The target was a Bacteroidia protein containing the N-terminal domain of the 4-hydroxyphenylacetate decarboxylase small gamma subunit: MEERIYRNSLNYIPIDVAKGIDRKTGKRVNADDLDPNYERMPKCMHCENFTLNKDKIGLGLCRMGKEFIAYPDMAAITCTGYKEKVS

The starting design was a 92-residue minibinder: SEESVEELEKRFKRRIRRRAKENGNAYEIIQLMEMFQTIQFAYEEAKKIGNKELEKEVLEEIKENLKGSKEHYDPEFIDILIELVERRLEEI

The predicted pose of the binder on its target:
Amino acid sequence: MEERIYRNSLNYIPIDVAKGIDRKTGKRVNADDLDPNYERMPKCMHCENFTLNKDKIGLGLCRMGKEFIAYPDMAAITCTGYKEKVS
Amino acid sequence: SEESVEELEKRFKRRIRRRAKENGNAYEIIQLMEMFQTIQFAYEEAKKIGNKELEKEVLEEIKENLKGSKEHYDPEFIDILIELVERRLEEI
């Protein structure tokens, strides 16, 4: 279960590793602070089409045949092929 | 002659794939891809919000962070990312 912090939040626009912008308020926030309006950001690790690449540690493969490399924490907000895993 | 934004993005992606095939460090590749995604994410999300001042502020900060990253990452990748940010800033 992911922490309800900005780093994992749909409301977060990252600027660097430690900080970003809350898209609802326009205010600067720290990535590790709790987001009171937290909604889970979709990531490739949540997607049916993602499989970890056994040949490259930390990298993965998207079943949609994309040439671009994917990784578990990669944001999937703009991915048109995203399909949430069924529990 | 001048590369479009789409051509720059494709060139970055090609170099990433080449580096990955050359047994490039996975950590390096993930960090470079996160930098790339952050630029696109900030641009697309600020555009949805319609707040050009916020979009400009975020992109300028990302650019400064990228300049500092040249000490730690291959400049060929970082220079492409800086150019992408500059092109996005021109579109505002």

Three binder helices covered a site built from strands and loops. Helix 1 met target K56, E67 and F68. Helix 2 ran from target L59 and Y71 past P14 and I77 to R23, while helix 3 lay over target I15 and I21, beside the basic K19 and R28. All structures and outcomes here were computed, and no binding was measured. Each variant was compared with the parent sequence, the best design at that point, and its mutations were kept only if it improved on that parent.

## L54→S

Binder L54, in helix 3, rested on target I21. Under L54→S, predicted binding was essentially unaffected. Serine made no lasting contact, and the salt bridge from binder E57 to target R28 disappeared, suggesting that this edge contributed little.

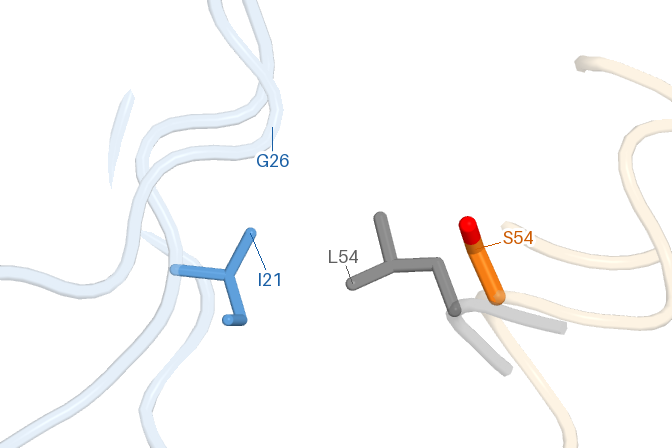
L54→S near target I21 and G26, with the old side chain gray, the new one orange and target residues blue. In every panel, a dashed line is a polar contact in that particular model; the text goes by what most predictions agree on, which may be fewer bonds.

## I30→N

Binder I30, in helix 2, lay against target G58, L59 and Y71. With I30→N in place, the binder was predicted to underperform the parent sequence. No reliable binding arrangement emerged, plausibly because a polar amide suited this hydrophobic patch poorly.

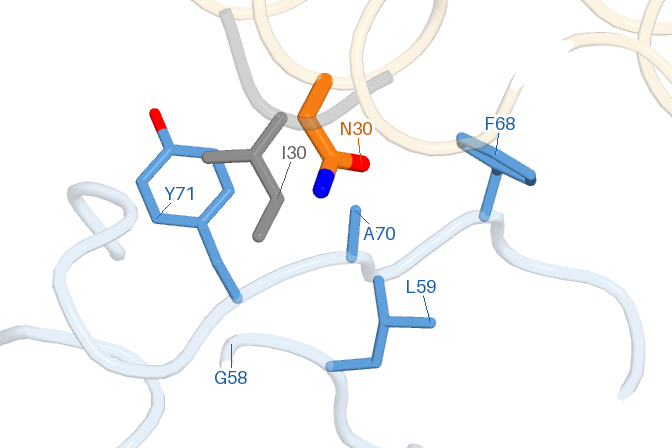
I30→N beside target G58, L59 and Y71.

## E61→D

Binder E61, in helix 3, touched target I15 and formed salt bridges with K19 and R28, close to the like-charged D16. The variant's computed binding was judged equivalent to the parent's. Aspartate retained target I15 and R28, so one salt bridge apparently sufficed.

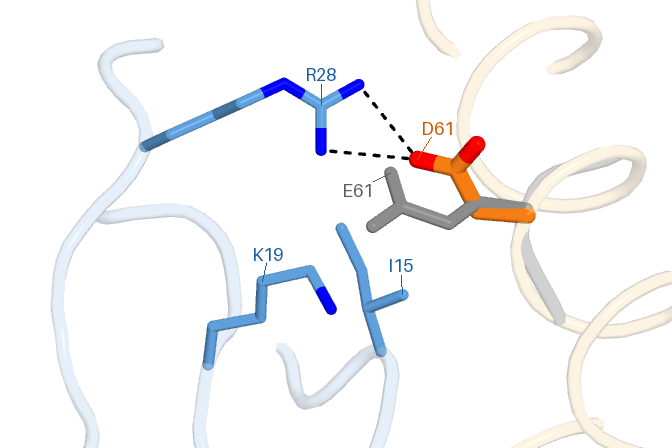
E61→D with target I15, K19 and R28.

## I30→V + E34→Q

Binder I30 contacted target G58, L59 and Y71, and E34, one turn along, also leaned on Y71. The pair gave no appreciable change in predicted affinity. Valine lost target G58 but kept L59 and Y71, and glutamine stayed on Y71, which probably preserved the essential packing.

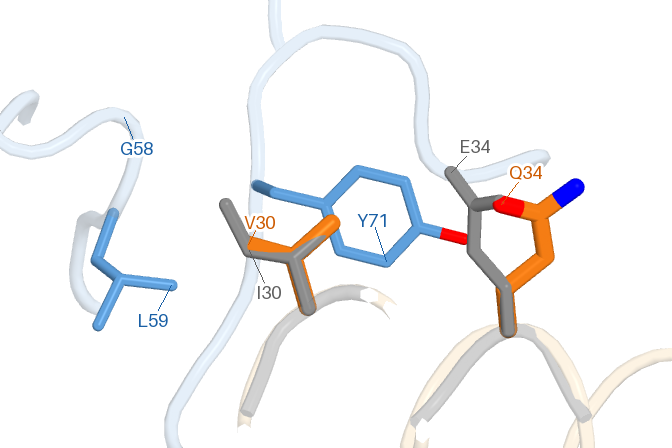
I30→V + E34→Q near target G58, L59 and Y71.

## I49→M

Binder I49, toward the end of helix 2, touched target R23. The modelled affinity conferred by I49→M exceeded the parent's, and the mutation was carried forward. Methionine also lay on target R23, while binder F41 gained that residue, R17 reached target I69, and E34 hydrogen-bonded to target Y71. The flexible side chain may have let the helix settle more closely.

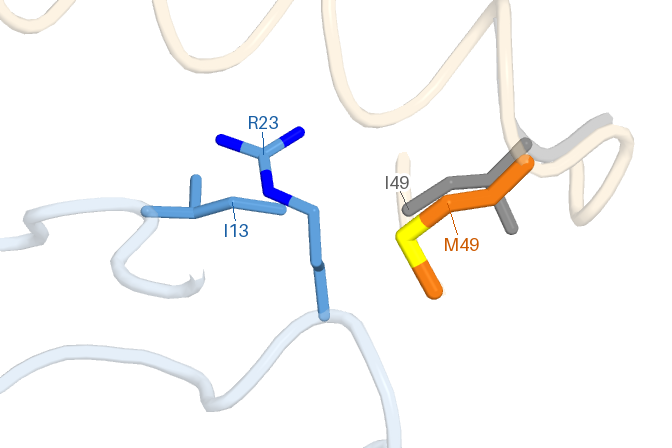
I49→M beside target I13 and R23.

## E34→K

Binder E34 now both packed against target Y71 and hydrogen-bonded to it. Recognition of the target was predicted to continue largely unaltered after E34→K. Lysine kept the packing and exchanged the hydrogen bond for a salt bridge with target D73, so either charge seemed acceptable.

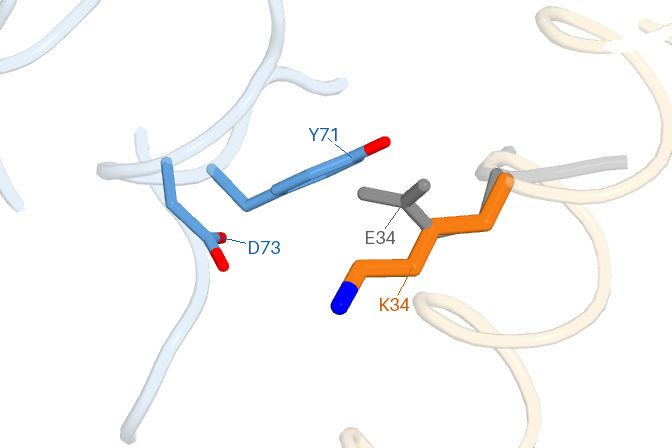
E34→K with target Y71 and D73.

## M33→L

Binder M33, in helix 2, sat against the aromatic target residues F68 and Y71. Under M33→L, modelled binding stayed about the same. Leucine contacted target I69, A70 and Y71, presumably substituting one adequate hydrophobic fit for another.

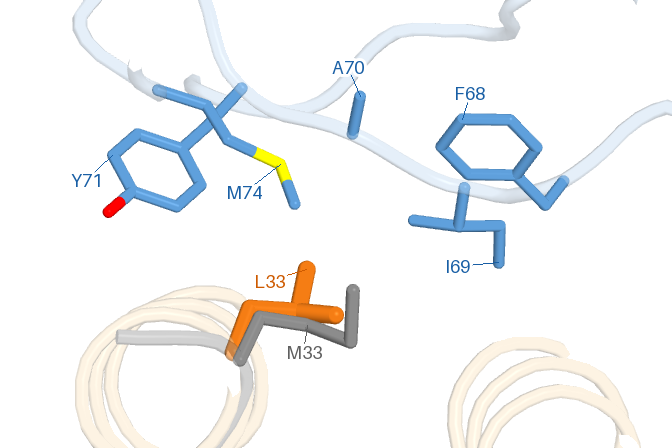
M33→L among target F68, I69, A70 and Y71.

## I62→V

Binder I62, in helix 3, touched target I15. With valine in place, the binder appeared to match the parent in the predictions. The contact survived, suggesting that the extra methyl group was dispensable.

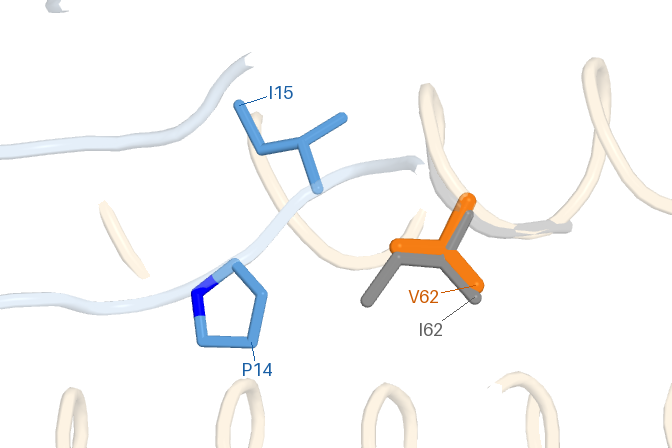
I62→V near target P14 and I15.

## K13→P

Binder K13, in helix 1, lay along target F68. This variant's predicted binding was judged worse than the parent's. The complex could not be modelled with confidence. Proline lacks a backbone amide hydrogen and probably distorted the helix, so the result said little about lysine itself.

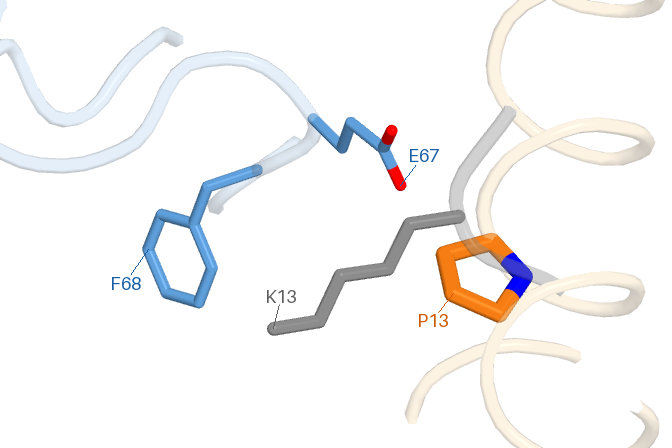
K13→P beside target E67 and F68.

## A20→G

Binder A20, in helix 1, hydrogen-bonded through its backbone to target K56. The variant showed no real change in computed affinity. Glycine retained the bond, as expected of an interaction that needs no side chain.

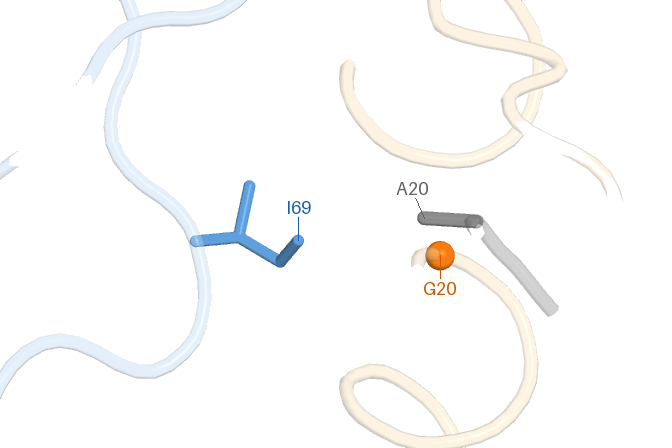
A20→G with target I69.

## E61→R

In the current parent, binder E61 touched target I15 and paired with R28. The affinity predicted for E61→R trailed the parent's. Arginine still reached target I15 but brought a positive charge close to R28, likely turning attraction into repulsion.

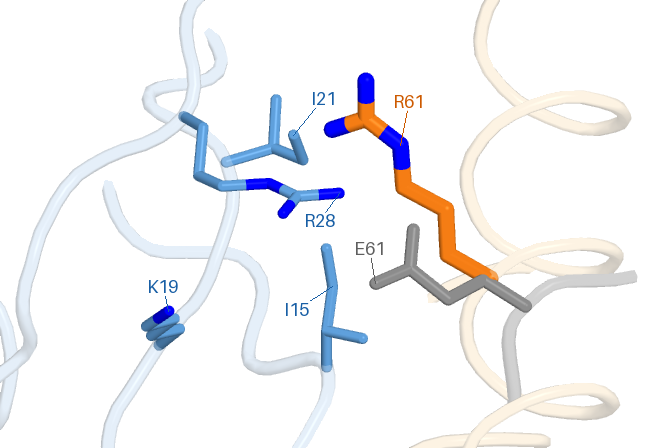
E61→R near target I15, K19 and R28.

## M33→E

Binder M33 was bedded against the rings of target F68 and Y71. With M33→E, recognition was predicted to deteriorate sharply. No dependable placement of the binder was found. Since leucine had been tolerated, the likely cause was the cost of burying a carboxylate against a hydrophobic surface.

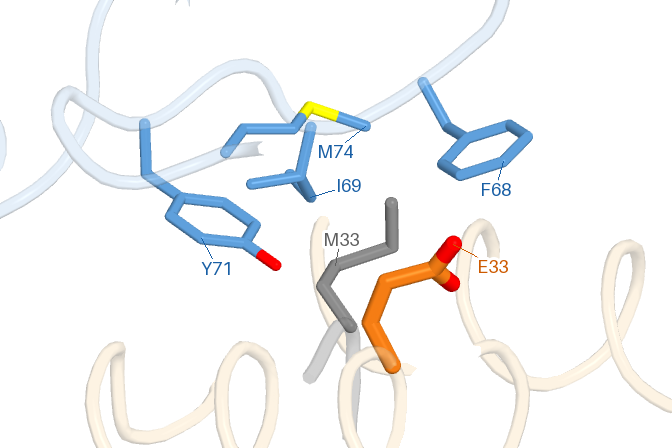
M33→E among target F68, I69, Y71 and M74.

## Q37→N + A46→L

In helix 2, binder Q37 touched target M74 and hydrogen-bonded to the A75 backbone, whereas binder A46 had no persistent contact. Under Q37→N + A46→L, predicted binding was far better, and both mutations joined M49 in the parent sequence. Asparagine hydrogen-bonded to target Y71 instead, and leucine reached target I13. The shorter amide, the added hydrophobic contact or both could have been responsible, as neither was tested alone.

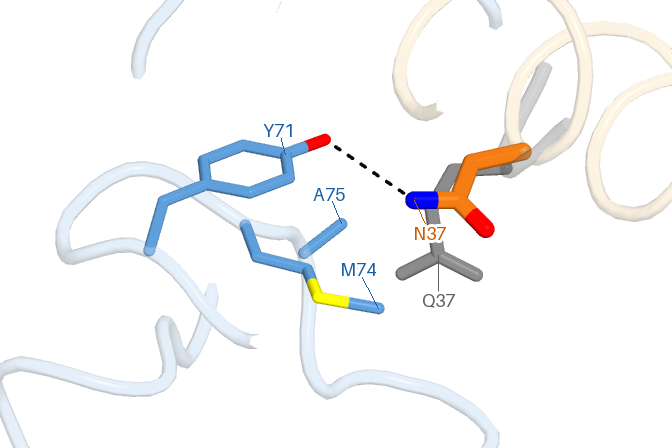
Q37→N with target Y71, M74 and A75.

## I30→Y + E61→Q

Binder I30 rested on target L59 and Y71, while binder E61 touched target I15 and bridged to K19 and R28. With both mutations in place, the binder was expected to underperform the parent. Tyrosine left target L59 for Y71, D73 and M74, and binder A26 also lost L59. Glutamine kept target I15 but neither salt bridge. The bulky ring, the missing charge or both may have accounted for the loss.

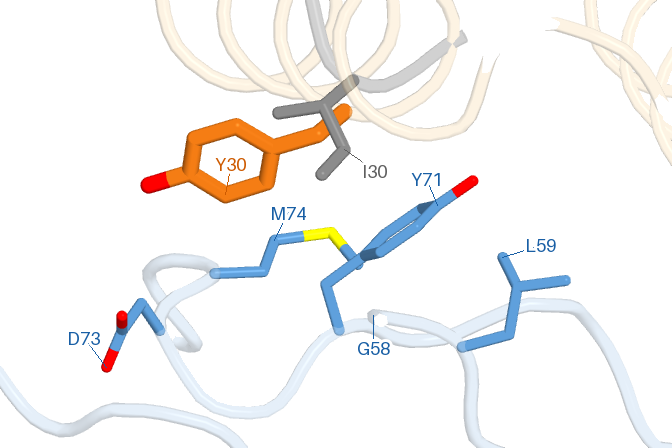
I30→Y near target L59, Y71, D73 and M74.

## F41→V

Binder F41, in helix 2, spanned target I13, P14, I77 and T78. The variant's modelled binding was judged far better, and V41 entered the parent sequence. Valine touched only target P14 and I77, but binder N37 gained target M74 and a hydrogen bond to the A75 backbone, and binder E44 reached target T78. The large ring had perhaps held the helix away from this loop.

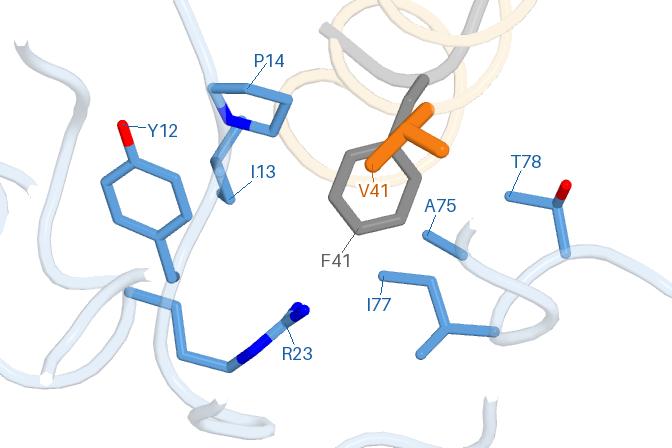
F41→V with target I13, P14, I77 and T78.

## K21→F

Binder K21, in helix 1, had no stable contact with the target. Predicted affinity for the variant was about unchanged. Phenylalanine found no partner either, suggesting that the position lay outside the interface.

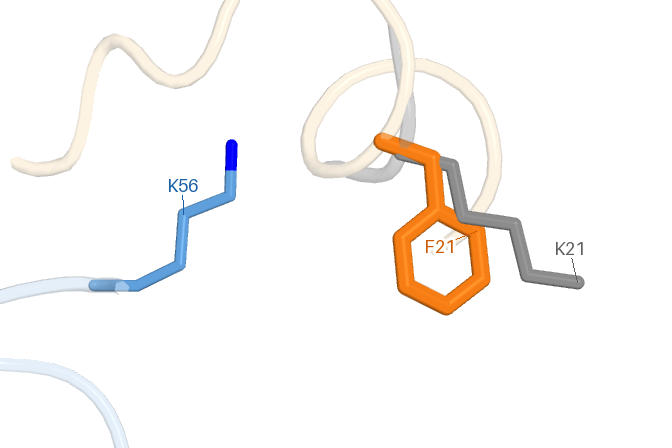
K21→F with target K56.

## V41→G

Binder V41 fitted against target P14 and I77. The computed affinity conferred by V41→G fell below the parent's. Glycine only grazed target I13, while binder N37 lost target M74 and A75, and binder T38 lost target P14. Removing the side chain probably left a gap and may have loosened the helix.

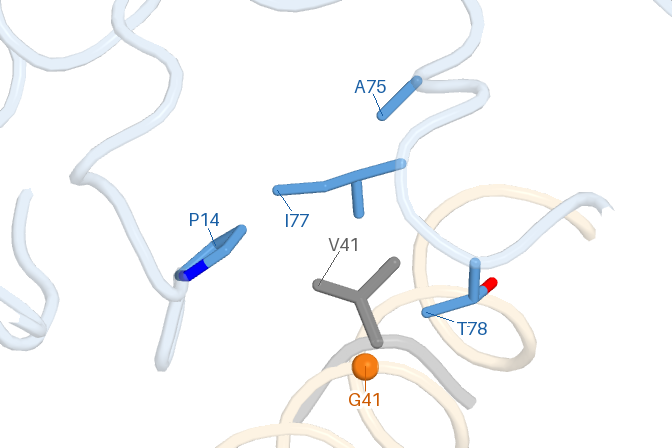
V41→G near target P14, A75 and I77.

## The resulting design

The best design combined Q37→N + F41→V + A46→L + I49→M, all in helix 2. It had a confidently modelled interface and was predicted to bind far better than the starting design.

Its sequence was: SEESVEELEKRFKRRIRRRAKENGNAYEIIQLMEMFNTIQVAYEELKKMGNKELEKEVLEEIKENLKGSKEHYDPEFIDILIELVERRLEEI

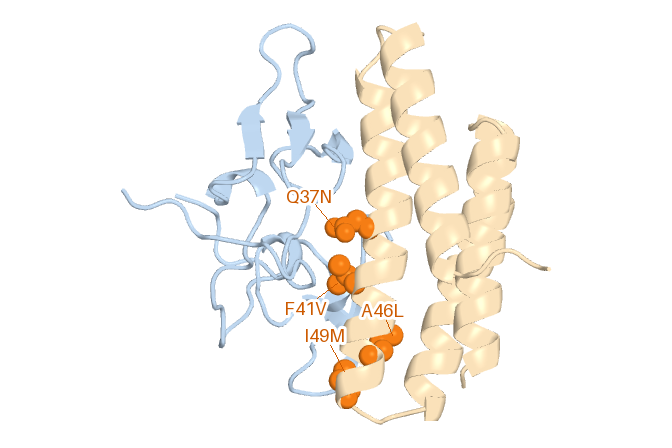
The final complex, with the target pale blue, the binder pale orange and the side chains that differ from the start as orange spheres.

## What the target wants

The predictions favored a hydrophobic stripe along binder helix 2, sized to fit the target. Position 30 suited isoleucine or valine against target L59 and Y71, and position 33 suited methionine or leucine beside target Y71. At position 41, valine against target P14 and I77 outperformed both phenylalanine and glycine. Methionine was preferred to isoleucine at position 49, over target R23. Binder N37, at the target A75 backbone, and L46, on target I13, were favored as a pair.

In helix 3, the models favored an acidic residue at position 61, facing target R28. Binder positions 20, 21, 34, 54 and 62 tolerated the substitutions tried. The predictions argued against asparagine at 30, a buried charge at 33, a positive charge at 61, glycine at 41 and proline within helix 1, as well as the combination of tyrosine at 30 with glutamine at 61.